Engineer: The target is a phosphoesterase with this sequence: MRIGVMSDTHDRLDAIKAAIDFFNRQGVRDVLHAGDLVSPLVVPKFSTLKAKLHYTWGNNEGDREFIRVKFGEIGVVPLGDFAALELSGRKIALLHGTHEPIVDSLVRSGLYDIVVRGHSHRAEIIKGRTLLVNPGEVCGYLSGHQTVALIDLDEMHAEILKL

The starting minibinder is: QRRLTLAELRREYRAVRREVERFAREFARRHEPLDARIYRRTARKYLGKARDELRRGNAEEAREYVIFIRNEIENLAKFQ

A model of the two together, with the target as the first chain:
Amino acid sequence: MRIGVMSDTHDRLDAIKAAIDFFNRQGVRDVLHAGDLVSPLVVPKFSTLKAKLHYTWGNNEGDREFIRVKFGEIGVVPLGDFAALELSGRKIALLHGTHEPIVDSLVRSGLYDIVVRGHSHRAEIIKGRTLLVNPGEVCGYLSGHQTVALIDLDEMHAEILKL
Amino acid sequence: QRRLTLAELRREYRAVRREVERFAREFARRHEPLDARIYRRTARKYLGKARDELRRGNAEEAREYVIFIRNEIENLAKFQ
Repeated sequence: MRIGVMSDTHDRLDAIKAAIDFFNRQGVRDVLHAGDLVSPLVVPKFSTLKAKLHYTWGNNEGDREFIRVKFGEIGVVPLGDFAALELSGRKIALLHGTHEPIVDSLVRSGLYDIVVRGHSHRAEIIKGRTLLVNPGEVCGYLSGHQTVALIDLDEMHAEILKL
Repeated sequence: QRRLTLAELRREYRAVRREVERFAREFARRHEPLDARIYRRTARKYLGKARDELRRGNAEEAREYVIFIRNEIENLAKFQ
């Protein structure tokens, strides 16, 4: 079973649509969004996502109440600053990762199979006892690359994909 | 991709601030669509964050917010 991973969409509507279309073509049932959405105006794009969206706040969502209202209209409840998920028997920590020591502590804790983070806009896979995945930025504004990730939960294998 | 000096970044900040203010004046003359208001509010929030980082001397953080402001300006331009 594979899951989709995205982050740091920063109101780039064309890239968000491309990411959603990609995940729909891949047939994933779950997509994780590690934050920095950033405004309520992107939410309607997610109405066409076939997967269940798991979304945590980033550090730049300024209109969180309106985001909650808009996501509620399409059956999505933002998960707060941090989510502990279990998908296909894998324990997953999902957070934006604004503070590096928190991410480091989660990775070193031994409590999670996977830590999914964003914030740095740098796509990165670090293998170890805990798999650390940063999908990079959907928006592409800082790195020059629009990226997402796929994680195979059976193989514990992650890959970064350019849109 | 080249990092800007703090002086170059202050000039970029002032340029994006003027552009956001131009949209504010344009919409004051006519009805502002809800979506445009939300993009403008987002840009204003980022302007404040960029200004604060410039005052602290944090050039990289301020540069990131200036880039995000340019994206909001691009979205605002769709309502002209």

Analyst: All structures and outcomes here come from computational prediction, with nothing measured in a lab.

Engineer: What does changing binder glutamate 72 to phenylalanine do?

Analyst: Glu72, on helix 3, lies against the target's similarly charged Asp11. The modelled interface improves, so the substitution is kept. Phe72 still touches Asp11, probably with less repulsion, and binder Thr42 and Lys45 gain contacts.

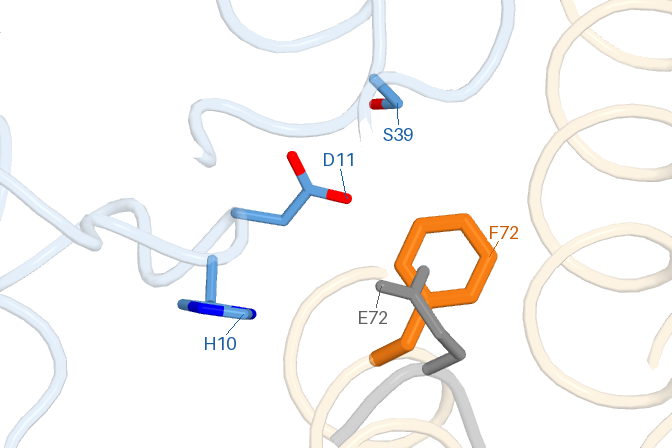
Glutamate 72 to phenylalanine, with the old side chain gray, the new one orange, and target His10, Asp11 and Ser39 blue. In every panel, a dashed line is a polar contact in that particular model; the discussion ignores those that don't recur across predictions.

Engineer: And binder arginine 41 to tyrosine, on helix 2?

Analyst: Arg41 forms a salt bridge with target Asp63. The variant comes out behind the best design so far in the prediction. Tyrosine touches Asp63 and hydrogen-bonds to the target's Gly62 backbone, apparently a poor exchange for the charge pair.

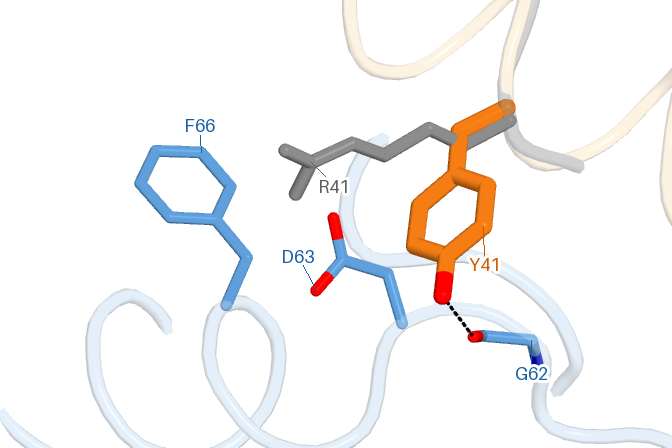
Arginine 41 to tyrosine, beside target Gly62, Asp63 and Phe66.

Engineer: What about binder leucine 34 to proline?

Analyst: Leu34 rests on target Phe66. The predicted effect is negative. Proline makes no lasting target contact and, lacking a backbone amide hydrogen, may also unsettle helix 2.

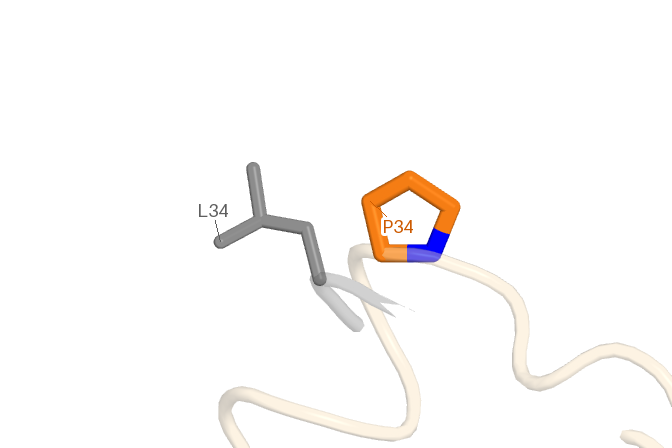
Leucine 34 to proline, with the old binder overlaid on the new pose.

Engineer: Suppose the binder changes arginine 41 to glutamate and phenylalanine 68 to methionine.

Analyst: Arg41 pairs with target Asp63, while Phe68, on helix 3, sits against target His10, His121 and Leu142. This variant is far less likely to bind, by the model, and has no reliable placement. Charge reversal and loss of the ring could both contribute.

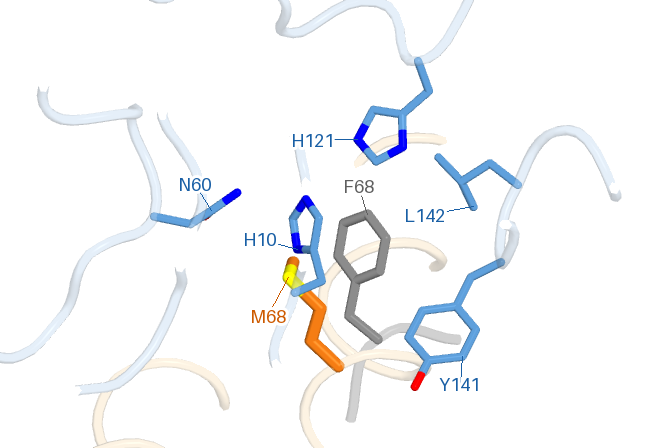
Phenylalanine 68 to methionine, among target His10, His121, Tyr141 and Leu142.

Engineer: How does binder asparagine 75 to glutamine fare?

Analyst: Asn75, on helix 3, hydrogen-bonds to target Tyr141. The substitution is predicted to boost binding and is carried forward. Glutamine meets target Arg12 and hydrogen-bonds to the backbone of neighbouring Leu13, plausibly thanks to its extra reach.

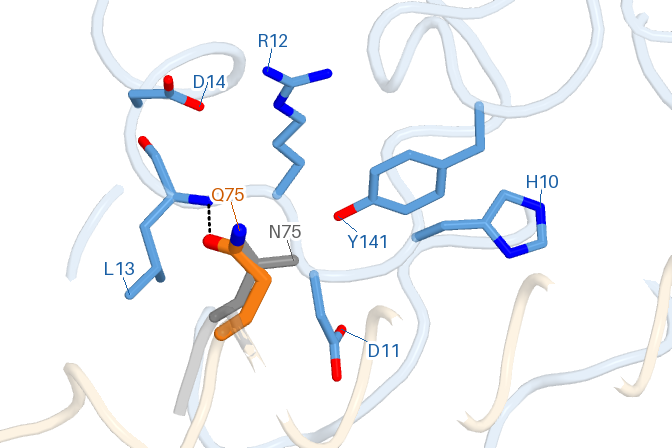
Asparagine 75 to glutamine, near target Arg12, Leu13 and Tyr141.

Engineer: What if binder tyrosine 65 to asparagine accompanies glutamine 75 to lysine?

Analyst: Tyr65, on helix 3, hydrogen-bonds to target Asn60, and Gln75 holds target Arg12 and Leu13. The modelled interface deteriorates. Asn65 finds no stable partner, while Lys75 switches to the target's Asp11 backbone. Either change could be responsible.

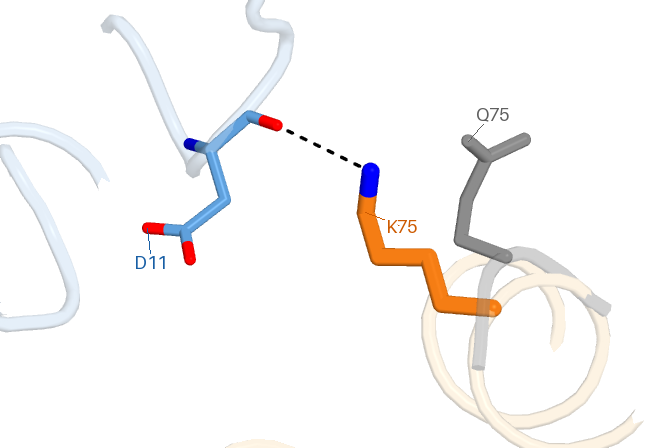
Glutamine 75 to lysine by target Asp11, with the old binder overlaid on the new pose.

Engineer: And binder glutamate 64 to leucine?

Analyst: Glu64, on helix 3, leans on target Leu142. The predicted effect is strongly negative. Leucine keeps that contact, but the binder shifts and its Arg41 loses the salt bridge. Position 64 may prefer a polar group despite its hydrophobic neighbour.

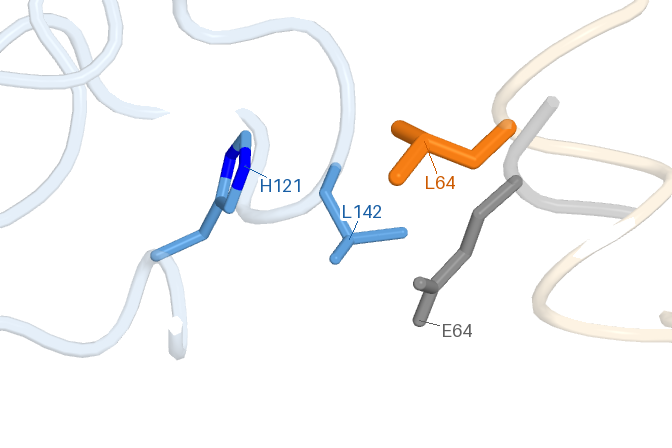
Glutamate 64 to leucine, beside target His121 and Leu142.

Engineer: What about glutamate 64 to aspartate?

Analyst: Starting from the same contact with target Leu142, this comes out far behind in the prediction. Aspartate still touches Leu142, while binder Lys45 and Gln75 lose some packing. The charge is unchanged, so length may matter, though the local contact doesn't explain so large a drop.

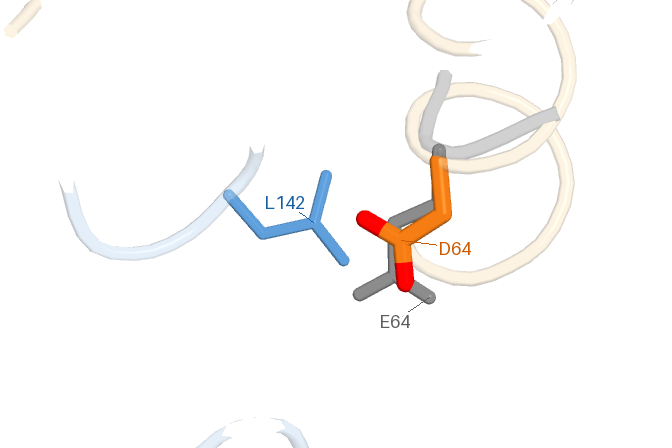
Glutamate 64 to aspartate, next to target Leu142.

Engineer: Take binder lysine 45 to serine with asparagine 71 to phenylalanine.

Analyst: Lys45, on helix 2, lies along target Asn60 and Glu61, hydrogen-bonding to the latter's backbone. Asn71, on helix 3, touches target Tyr141. The pair is predicted to diminish binding sharply, leaving no dependable pose. Serine may be too short or phenylalanine too bulky.

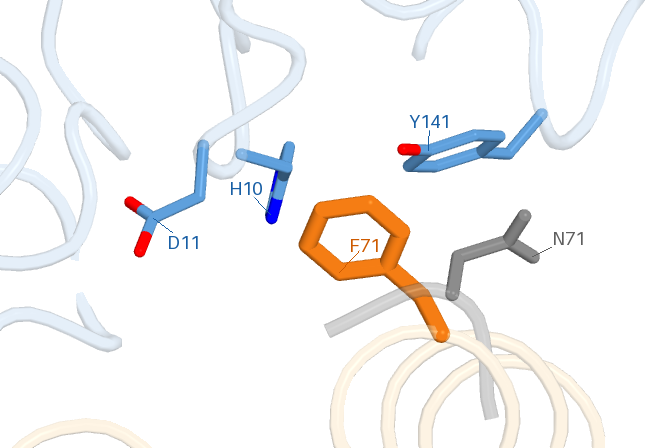
Asparagine 71 to phenylalanine, near target His10, Asp11 and Tyr141.

Engineer: What happens on returning binder phenylalanine 72 to glutamate?

Analyst: Phe72 contacts target Asp11 and Ser39. The modelled interface deteriorates, so phenylalanine stays. Glutamate puts negative charge beside Asp11 again, and helix 2 loses contacts. Repulsion is a plausible cost in this setting.

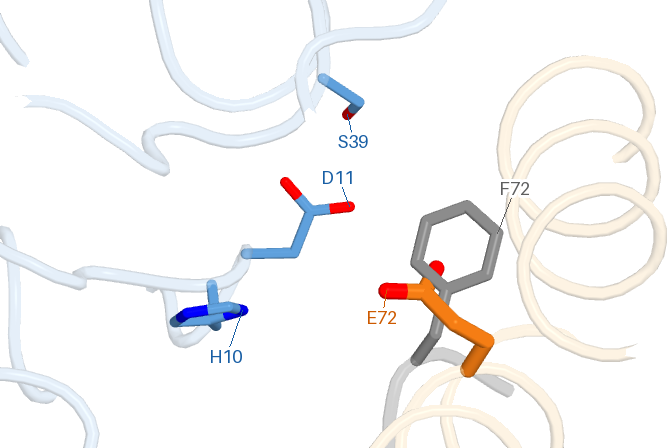
Phenylalanine 72 to glutamate, beside target His10, Asp11 and Ser39.

Engineer: And binder phenylalanine 68 to serine?

Analyst: The ring nestles among target His10, His121, Tyr141 and Leu142. By the model, the variant is much less likely to bind, and its placement is uncertain. A small polar side chain presumably leaves that space unfilled.

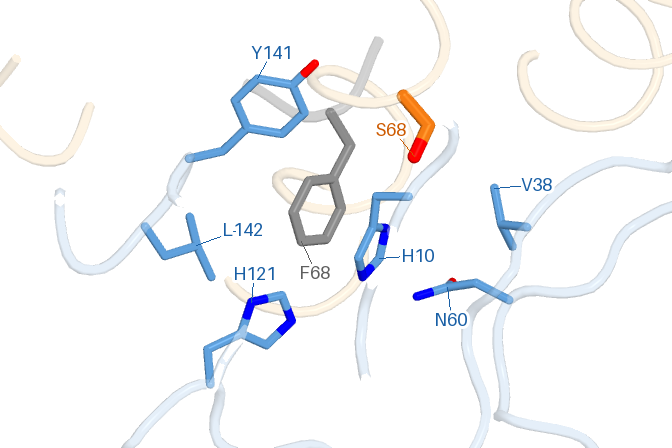
Phenylalanine 68 to serine, among target His10, His121, Tyr141 and Leu142.

Engineer: How about binder threonine 42 to glutamate?

Analyst: Thr42, on helix 2, fits against target Ser39 and Gly62. The modelled interface deteriorates greatly, with no convincing arrangement of the two chains. A longer, charged side chain probably cannot fit so close to those loops.

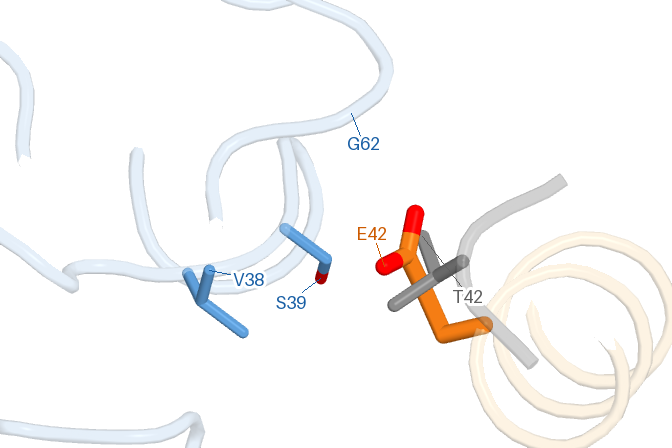
Threonine 42 to glutamate, by target Val38, Ser39 and Gly62.

Engineer: Consider binder lysine 45 to aspartate plus glutamine 75 to asparagine.

Analyst: Lys45 engages target Asn60 and Glu61, and Gln75 target Arg12 and Leu13. The variant falls far behind in the prediction. Asp45 only grazes target Asn60 and Gly62, while Asn75 keeps Arg12 but hydrogen-bonds to target Tyr141. Both shorter residues give up a backbone hydrogen bond, and either loss may matter.

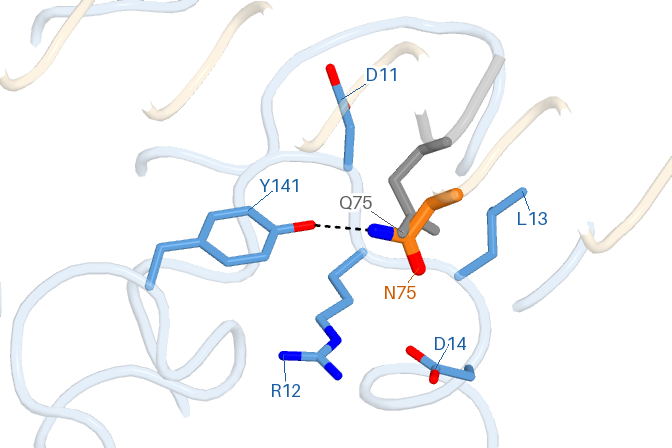
Glutamine 75 to asparagine, near target Arg12, Leu13 and Tyr141.

Engineer: What does binder phenylalanine 68 to tyrosine do?

Analyst: Phe68 is surrounded by target His10, His121, Tyr141 and Leu142. The substitution is predicted to diminish binding greatly. Tyrosine hydrogen-bonds to both histidines, but leaves Leu142 as the binder shifts. Accommodating the hydroxyl seems to cost more than its bonds return.

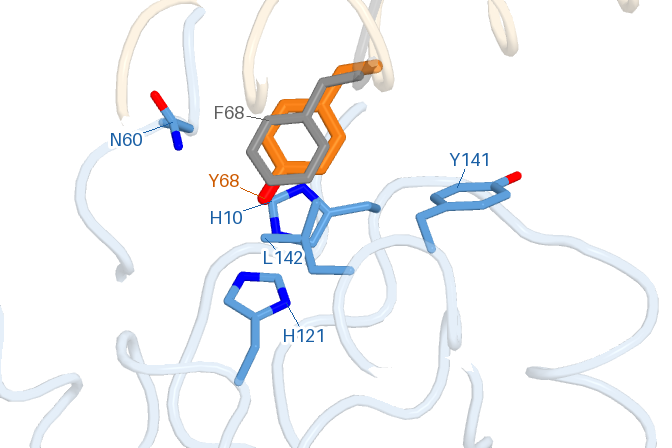
Phenylalanine 68 to tyrosine, among target His10, His121, Tyr141 and Leu142.

Engineer: And binder isoleucine 38 to valine with lysine 45 to aspartate?

Analyst: Ile38, on helix 2, covers target Pro40, Leu41 and Phe66, while Lys45 meets target Asn60 and Glu61. The predicted effect is negative. The binder sits differently: Val38 touches target His10, His121 and Leu142, and Asp45 forms a salt bridge with target Arg12 and a hydrogen bond with target Tyr141. The rearrangement obscures each substitution's role.

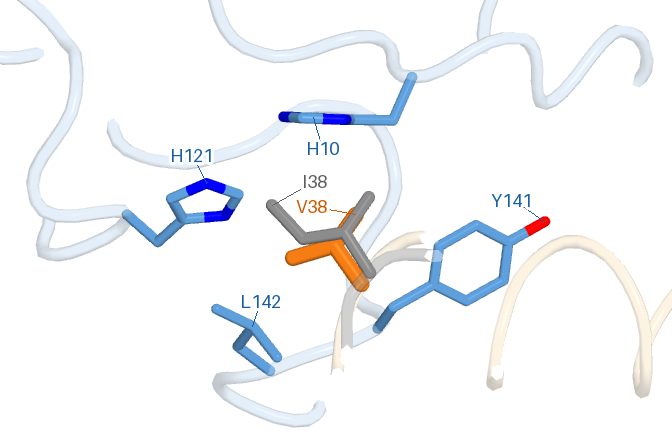
Isoleucine 38 to valine near target His10, His121 and Leu142, with the old binder overlaid on the new pose.

Engineer: What about binder tyrosine 46 to glutamine?

Analyst: Tyr46, on helix 2, hydrogen-bonds to target His10 and touches target Val38 and Asn60. The variant comes out ahead in the prediction and becomes the best design so far. Glutamine has no consistent target contact, and binder Lys45 loses some packing, so the contacts don't explain the gain.

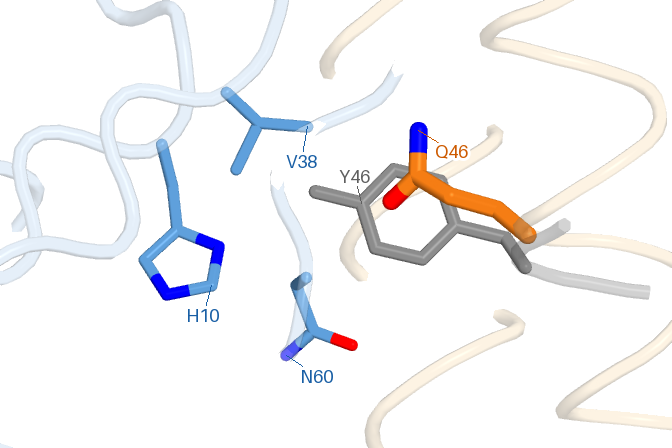
Tyrosine 46 to glutamine, beside target His10, Val38 and Asn60.

Engineer: Suppose the binder takes asparagine 71 to tyrosine and leucine 76 to tyrosine.

Analyst: These helix 3 residues touch target Tyr141 and Leu41, respectively. Binding becomes far less likely, by the model, and no trustworthy pose emerges. One or both rings may crowd the interface.

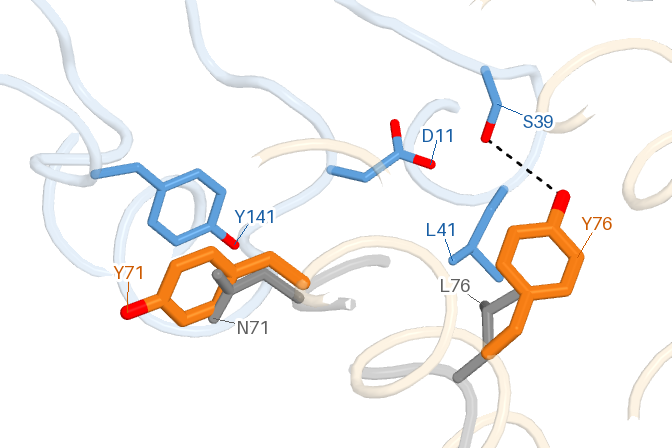
Asparagine 71 to tyrosine and leucine 76 to tyrosine, with target Asp11, Ser39, Leu41 and Tyr141.

Engineer: And binder glutamate 64 to glutamine with phenylalanine 72 to glutamate?

Analyst: Glu64 touches target Leu142, and Phe72 target Asp11 and Ser39. The modelled interface improves, and both substitutions are kept. Gln64 retains Leu142, Glu72 again faces Asp11, and binder Phe79 replaces Leu76 against target Leu41. Glutamine preserves length and polarity without the charge, which may help. Glu72 alone is unfavourable in the earlier variant, but neither substitution is isolated in this background.

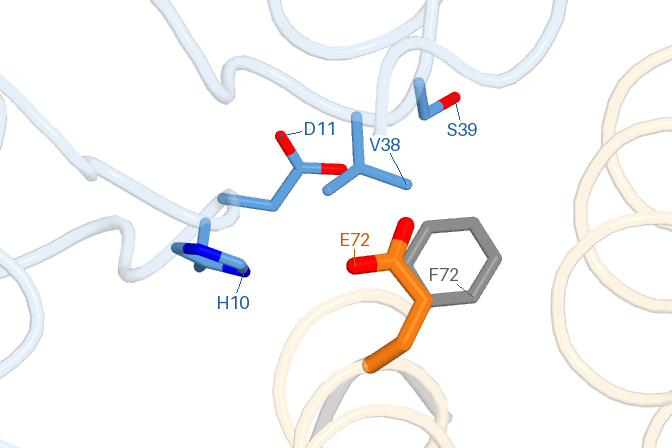
Phenylalanine 72 to glutamate, near target His10, Asp11, Val38 and Ser39.

Engineer: Which design is best overall?

Analyst: That last variant, which comes out far ahead of the start in the prediction. It differs by glutamines at positions 46, 64 and 75: QRRLTLAELRREYRAVRREVERFAREFARRHEPLDARIYRRTARKQLGKARDELRRGNAEEARQYVIFIRNEIEQLAKFQ

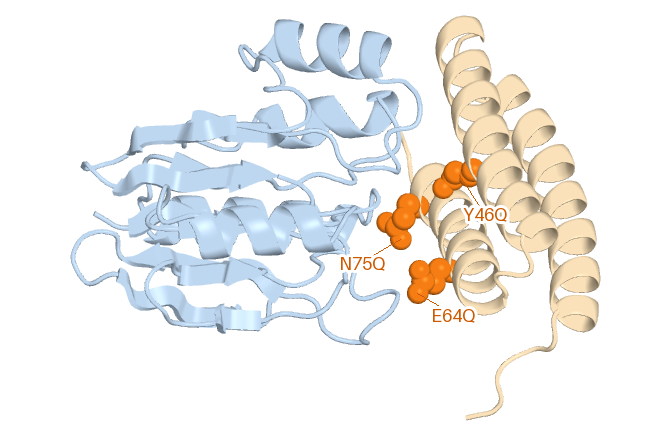
The final complex, with the target pale blue, the binder pale orange and side chains that differ from the start as orange spheres.

Engineer: What does this target want from a binder?

Analyst: On binder helix 3, the predictions favor phenylalanine at 68 against target His10, His121 and Leu142, glutamine at 75 reaching the target's Leu13 backbone, and a polar side chain of glutamine's length at 64. Position 72 prefers phenylalanine as a single substitution, though glutamate is tolerated in the best design.

On helix 2, they favor hydrophobic Leu34 and Ile38 over the target's Leu41 and Phe66 patch, Arg41 paired with target Asp63, compact Thr42, and Lys45 reaching the target's Glu61 backbone. Position 46 needs no direct contact.

They argue against proline at 34, glutamate at 42, leucine or aspartate at 64, and serine or tyrosine at 68. Short residues at 45 and aromatic rings at 71 also look risky, although they appear only alongside other substitutions.